Designing a minibinder for a bacterial methyltransferase

The target is a putative S-adenosylmethionine-dependent methyltransferase from bacteria.

Target sequence: MSQDDIFFACEGDAWFRRNKAALGNHVDWPSRMFDMLGNRAEILDVAELGCANGWRLNGLANKTKGRLVGVDASKEAILDGSLRYPRLQLHHGLLTNLPIEGEFDLVIVNFVFHWIDRSTLATSLAEVDRVTRDGGFLILGDFLPNFSQRVPYHHLSEKSVYTYKQDYACLFLALGTYREVARITFNHDHPSPTIKSSPSEQRAVCVVLQKSLQGYYHDISHSSG

Starting binder sequence: MKPRVPLKNLERANAILTALFNFAVDNGFKGKYGYLLVMEAVLDEDGEDALDVDLKRVPVKRR

Predicted structure:
Amino acid sequence: MSQDDIFFACEGDAWFRRNKAALGNHVDWPSRMFDMLGNRAEILDVAELGCANGWRLNGLANKTKGRLVGVDASKEAILDGSLRYPRLQLHHGLLTNLPIEGEFDLVIVNFVFHWIDRSTLATSLAEVDRVTRDGGFLILGDFLPNFSQRVPYHHLSEKSVYTYKQDYACLFLALGTYREVARITFNHDHPSPTIKSSPSEQRAVCVVLQKSLQGYYHDISHSSG
Amino acid sequence: MKPRVPLKNLERANAILTALFNFAVDNGFKGKYGYLLVMEAVLDEDGEDALDVDLKRVPVKRR
Repeated sequence: MSQDDIFFACEGDAWFRRNKAALGNHVDWPSRMFDMLGNRAEILDVAELGCANGWRLNGLANKTKGRLVGVDASKEAILDGSLRYPRLQLHHGLLTNLPIEGEFDLVIVNFVFHWIDRSTLATSLAEVDRVTRDGGFLILGDFLPNFSQRVPYHHLSEKSVYTYKQDYACLFLALGTYREVARITFNHDHPSPTIKSSPSEQRAVCVVLQKSLQGYYHDISHSSG
Repeated sequence: MKPRVPLKNLERANAILTALFNFAVDNGFKGKYGYLLVMEAVLDEDGEDALDVDLKRVPVKRR
């Protein structure tokens, strides 16, 4: 049984129950990144993959007239959000096979990749890429320690479930069809009491990438004979 | 030393950040160089929220 299956069957709901009251109660860097992007007229359709009950997507409801689509592993979160936020289109699902149609001008994946089973990571990356429109933007948020590491997940300490902390943006950059536009680093646990950067174990990042299939390649021209 | 954008006046902060962001989008892949907006959340000397910002010119190609 993969980590994905465990979250789909039970831990997604458990996480939502533990965190529901706190959702949206602090600075939200994906929302701030959207505000900077929202001044660009080309962003209409937005998807959030790992959306919980859709609280972040709902915060965008007055900022675009396009589709606001969310996917989450927690059935309880999706049911809760569907009742609270009728403007949203919310789906119960996994990143390995997104139950959504079409492509989006903006895709948000915030603190999701670190719990994806490593055996399905490439499939999930491919699905995120598939739904990101050519010319569109991808906002990725996650931990960013000094080196790739896995930490046993304390809520399921008797299972082989890990939090995999690594640079997830580089996976998309390596495809050659994304470039990094902006990044913000911050202390995930709390603001630093100093002006120096966060300790490795507490550092997080929110990155904005832009996709282009025409891309970030140089054309090579041929002489005619 | 990185320029610092105070977050106390959100309207002014957003205007500055949006301008830098749009510059990076519009000029991020020109010739041999692009632009990347790098930000870090910090507390200033008075304990107020701020961003250290750096608009980096980066090579289009990396080894």

All structures and outcomes here are computed predictions, untested by experiment.

What does V60I do to a binder loop residue that only grazes target H218? It is predicted to be neutral, so the starting design remains the reference, the best design so far. Isoleucine rests against H218, apparently to little benefit.

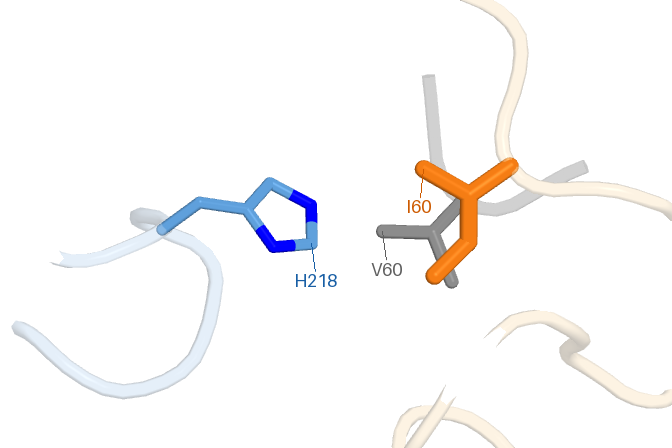
V60I beside target H218, with the old side chain gray, the new one orange and target residues blue. Here and below, any dashes link polar atoms that lie close in one sampled model; the text follows the consensus of the predictions, so the two can differ.

How does N22S fare, replacing an asparagine in the binder's helix that hydrogen-bonds to target R40? The score is about level. Serine hardly reaches R40, which suggests that this bond is dispensable.

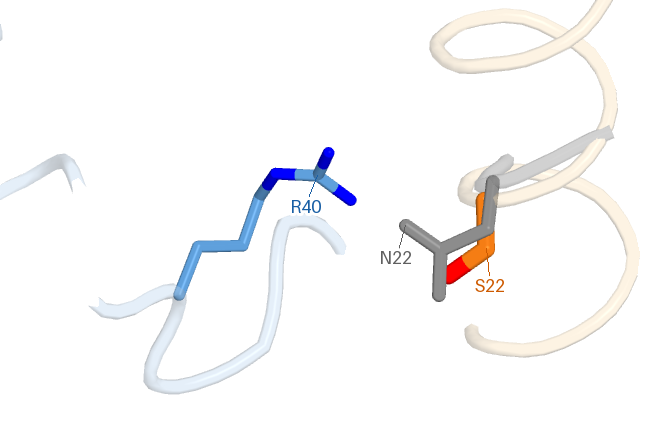
N22S beside target R40.

What about L17Y/L37Q/A41L/K61L? Binder L17 touches target M36, binder L37 and A41 pair through their backbones with the target strand at V181 to T185, and binder K61 has no steady partner. The variant is far inferior by the score. It cannot be placed reliably on the target, and no single substitution can be blamed.

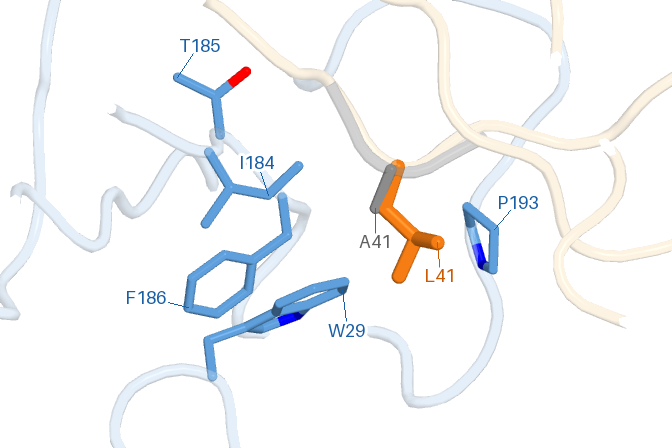
A41L among target W29, I184, T185, F186 and P193.

What happens with L36K, where the binder's strand leucine lies against target E180, V181 and A182? The variant is predicted to bind more tightly and becomes the reference. Lysine stays against E180 and forms a salt bridge with it. Complementing that negative charge is probably worth more than the leucine's lost packing.

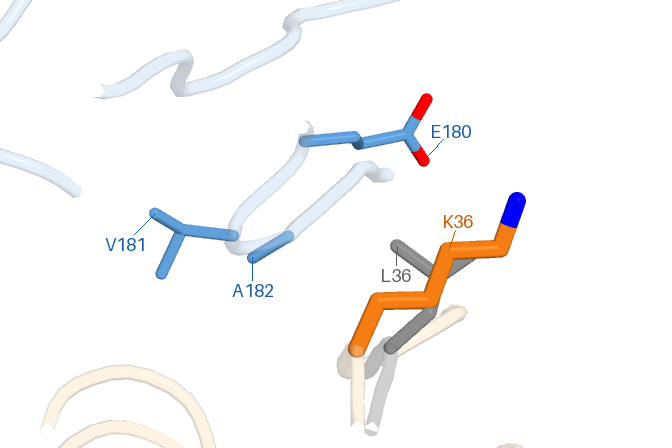
L36K beside target E180, V181 and A182.

How does L7V/L17Y/N22D/A24S compare? Binder L7 grazes target R32, while L17, N22 and the A24 backbone meet target M36, R40 and R179, respectively. The set is predicted to be strongly deleterious. Yet D22 forms a salt bridge with target R40, and S24 adds a hydrogen bond to the target's V181 backbone, so the contacts do not explain the loss.

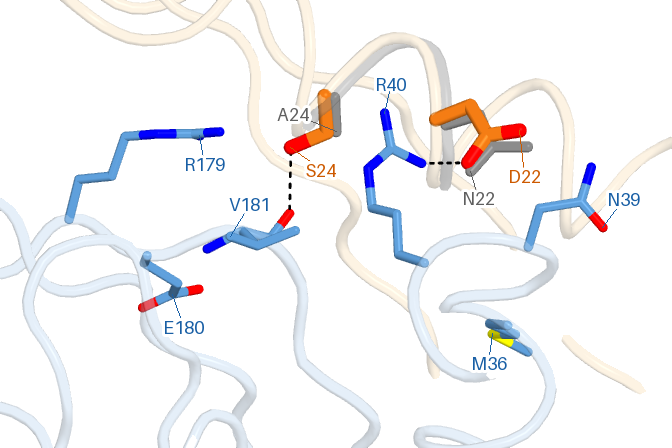
A24S and N22D with target M36, N39, R40, R179, E180 and V181.

What comes of F29L/V38S/L51K/D52L? Binder F29 rests on target Y216 and Y217, V38 on target R183 and L51 on target W29, while D52 has no lasting contact. The variant is predicted to bind much more weakly, and its placement is uncertain. Shrinking or replacing hydrophobic side chains is a plausible cause, though their effects cannot be separated here.

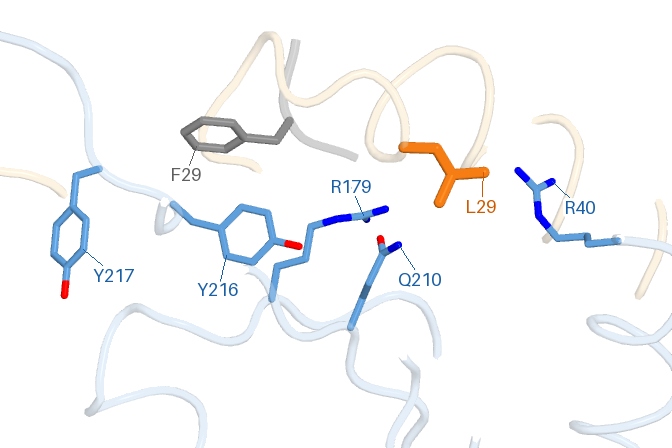
F29L, overlaid on the earlier design's pose, with target R40, R179, Q210, Y216 and Y217.

What does A24V do where the binder's helix backbone hydrogen-bonds to target R179? It is predicted to be neutral and is not kept. Valine preserves the bond and touches target V181, but the salt bridge from binder K36 disappears, so gains and losses may cancel.

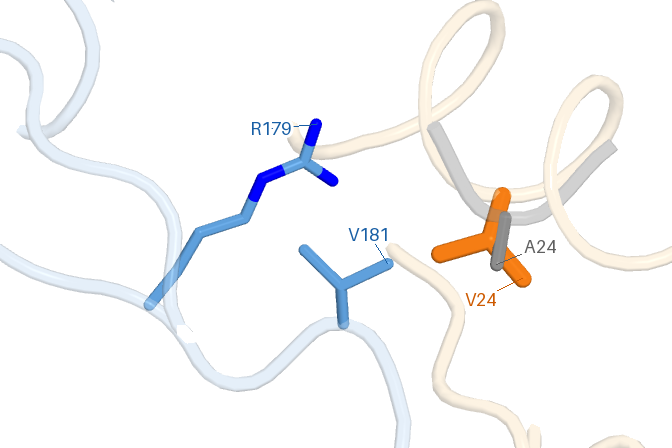
A24V beside target R179 and V181.

And K32D, which reverses the charge of a binder loop residue with no steady target contact? The score hardly moves, and the reference stands. Aspartate only brushes target H218, probably too lightly to matter.

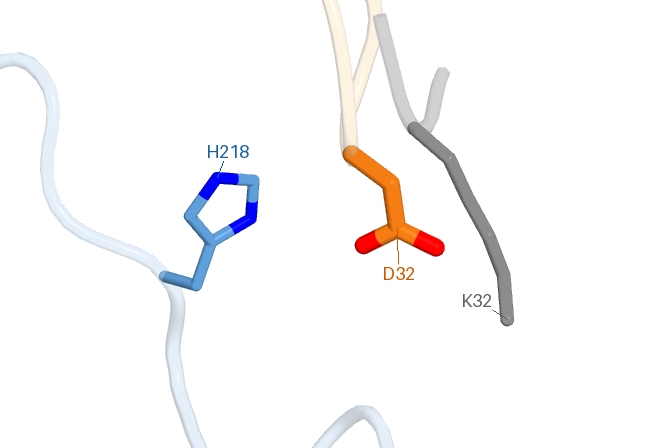
K32D near target H218.

What is the effect of L51E, at the binder strand leucine that lies against target W29? It is predicted to be highly deleterious, leaving no reliable binding pose. A charged group is probably a poor partner for the tryptophan's largely nonpolar ring. The earlier variant containing L51K fits this reading.

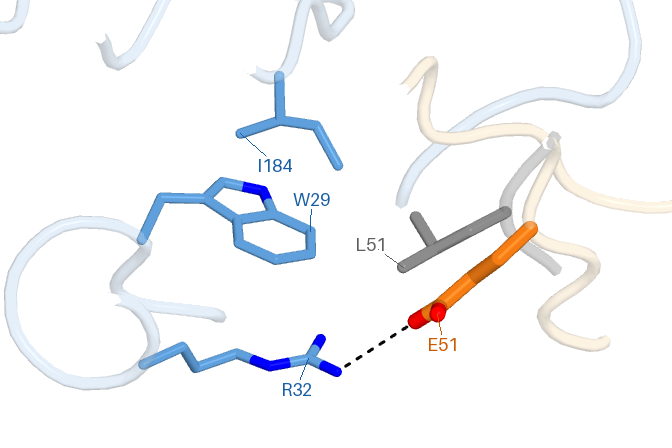
L51E with target W29, R32 and I184.

How does M39Y turn out? Binder M39 sits against target M33, R183 and I184, with backbone bonds to target R183 and T185. By the score, the variant is far inferior. Tyrosine retains the backbone bonds and the I184 contact but loses the packing on M33 and R183. A flexible methionine likely fits between the target's helix and strand better than a rigid ring does.

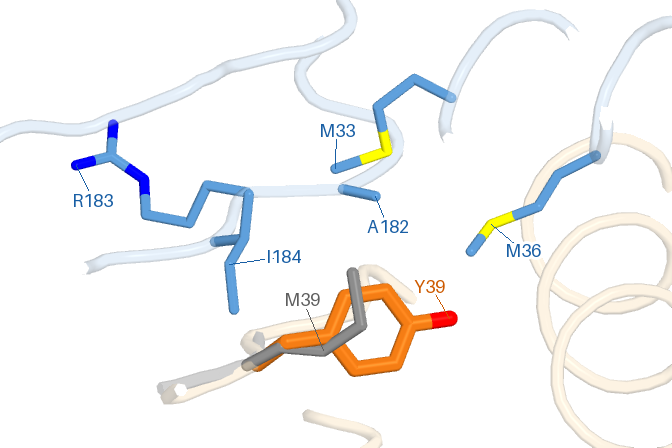
M39Y among target M33, M36, A182, R183 and I184.

What follows from G28S, at a binder loop glycine that just reaches target R179? Weaker binding is predicted. Serine both touches R179 and hydrogen-bonds to it, so the contacts offer no explanation. The loop may need a backbone shape that glycine adopts more easily.

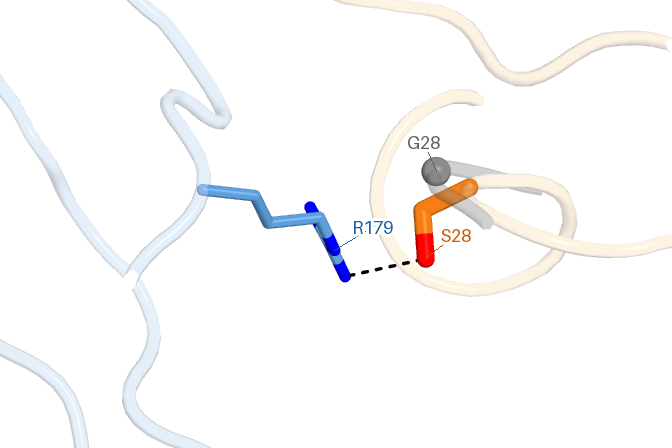
G28S beside target R179.

Where does P3F/L7F/K32D/K61P land? Binder L7 grazes target R32, and the other positions have no steady target contact. The variant is superior by the score and becomes the reference, adding these substitutions to L36K. F7 brushes target W29, the other new residues still lack steady partners, and binder F21 now reaches target M33. A subtle change in the binder's shape or seating could be responsible, but no substitution can take the credit, and K32D alone is neutral.

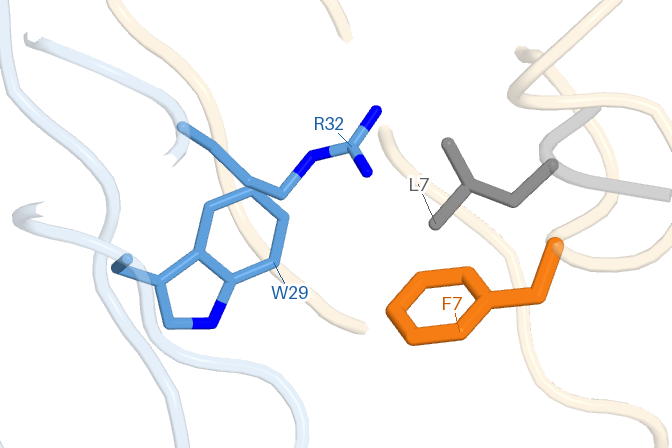
L7F near target W29 and R32.

What does F21H/V25Q/L43E/D49E bring? Binder F21 nestles among target M33, M36, L37, V181, A182 and V208, and V25 lies against target R40 and F137. Binder L43 and D49 meet the target loop at S192 to T194. The variant is predicted to bind more weakly. H21 keeps only target M36 and L37, Q25 shifts to target L37 and V181, and binder N22 loses its hydrogen bonds, although E43 gains a backbone bond to target P193. Polar side chains on a hydrophobic patch may account for part of the loss.

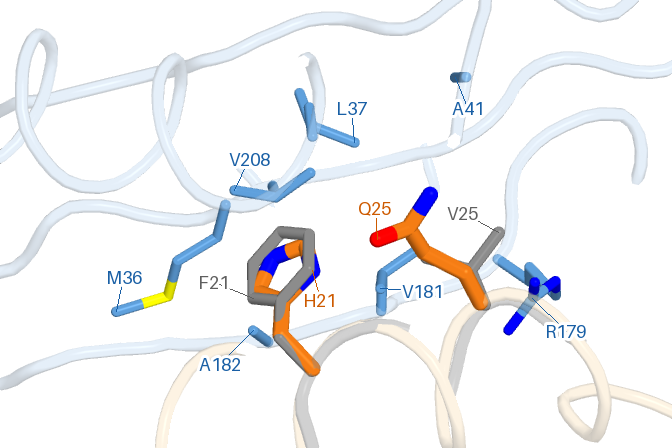
F21H and V25Q with target M36, L37, A41, R179, V181, A182 and V208.

How about L20A, which shortens a binder helix residue with no lasting target contact? It is predicted to be neutral and is not carried forward. Alanine has no partner either, consistent with a position outside the interface.

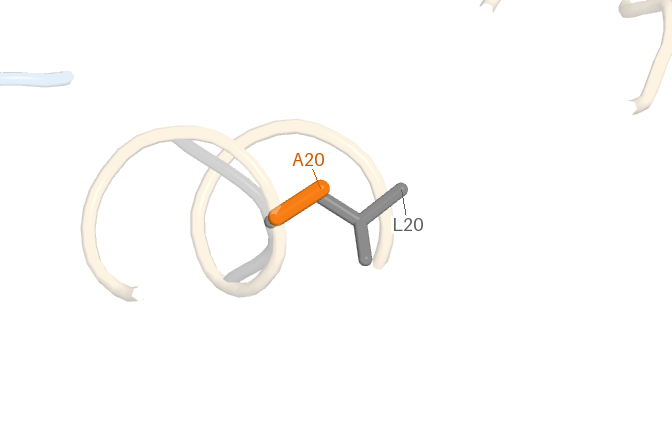
L20A, with no target residue close enough to draw.

What does N22S do in the current reference, where the asparagine hydrogen-bonds to both target R40 and the target's M36 backbone? Again the score is essentially unchanged, and N22 stays. Serine keeps the bond to R40, suggesting that the one to M36 adds little.

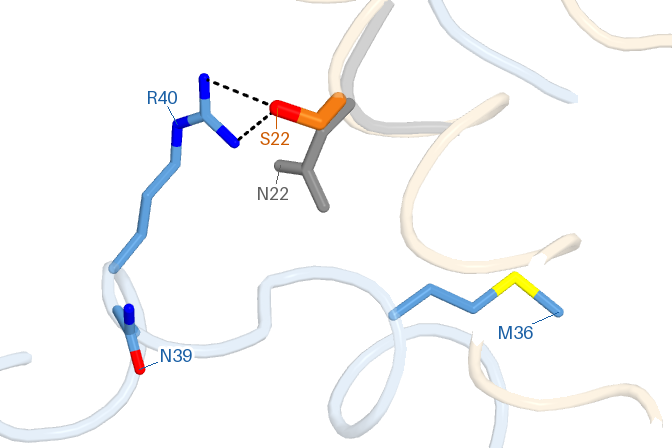
N22S with target M36, N39 and R40.

How does L37Y/E40L/L43I/R62Q perform? Binder L37 pairs with the target strand and touches target A182, and L43 rests on target P193 and T194. Binder E40 grazes target I184 and T185, as R62 does target H218. Much weaker binding is predicted. Y37 preserves the pairing, L40 meets T185, I43 loses P193 and Q62 leaves H218. These modest changes do not explain so large a drop.

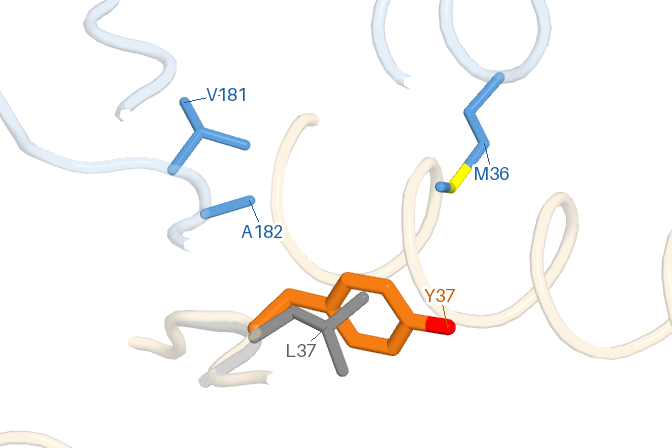
Binder L37Y with target M36, V181 and A182.

What of V60I now, when this binder valine has no steady target contact? It is once more predicted to be neutral, leaving the reference unchanged. Isoleucine lies against target H218 and bonds to it through its own backbone, a further hint that contact here counts for little.

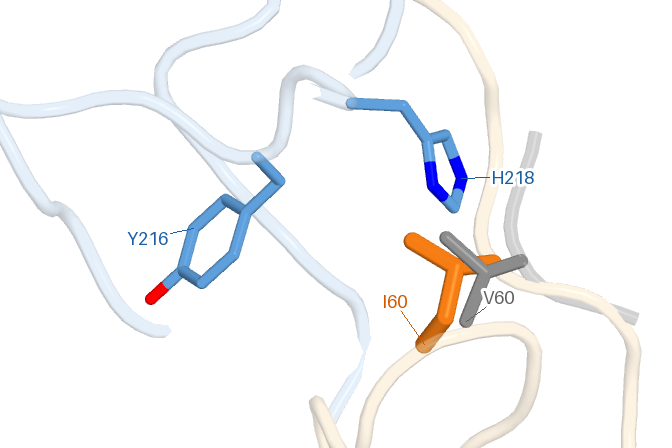
V60I near target Y216 and H218.

What results from L10M/F21Y/A24T/D26E? Binder L10 grazes target R32, F21 fills the hydrophobic patch, the A24 backbone bonds to target R179, and D26 forms a salt bridge with target R40. The variant is far inferior by the score. Y21 keeps its packing and hydrogen-bonds to the target's M33 backbone, T24 bonds to the target's V181 backbone, and E26 loses the salt bridge. That loss or the cost of burying a hydroxyl may contribute, but neither is tested alone.

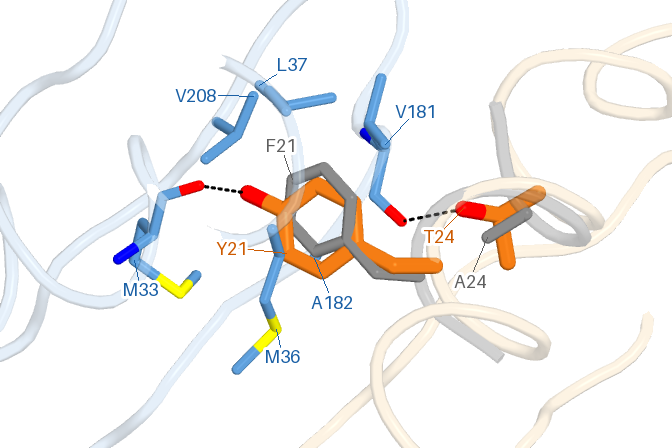
F21Y and A24T among target M33, M36, L37, V181, A182 and V208.

The best design overall carries P3F/L7F/K32D/L36K/K61P. It is far superior to the start by the score, and its interface is predicted with confidence.

Final binder sequence: MKFRVPFKNLERANAILTALFNFAVDNGFKGDYGYKLVMEAVLDEDGEDALDVDLKRVPVPRR

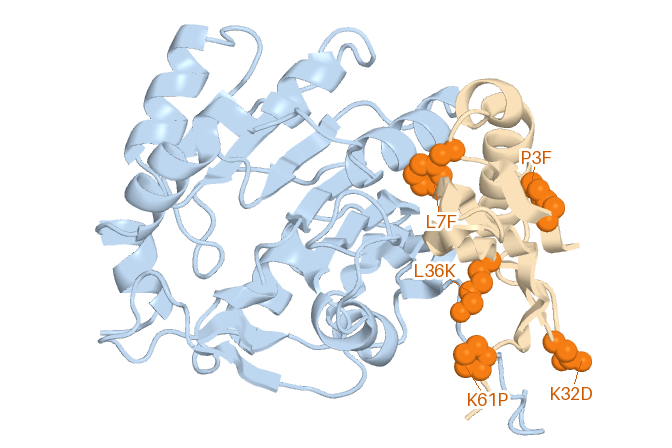
The final complex, with the target pale blue, the binder pale orange and side chains that differ from the start as orange spheres.

The predictions favor a binder that meets this target with both a strand and a helix. In the strand, binder L37, M39 and A41 pair through their backbones with target V181, R183 and T185. Single substitutions give the clearest preferences: lysine at binder position 36 to complement target E180, flexible methionine at 39 against target M33 and I184, hydrophobic leucine at 51 near target W29 and I184, and glycine at 28.

In the helix, the favored design sets nonpolar F21 in the patch around target M36 and V181, V25 against target F137, and acidic D26 opposite target R40, although these positions are only varied in combinations. The predictions argue against glutamate at binder position 51, tyrosine at 39 and, less certainly, polar groups at 21 and 25. They also give little reason to chase extra hydrogen bonds or contact with target H218, since both repeatedly appear without any predicted benefit.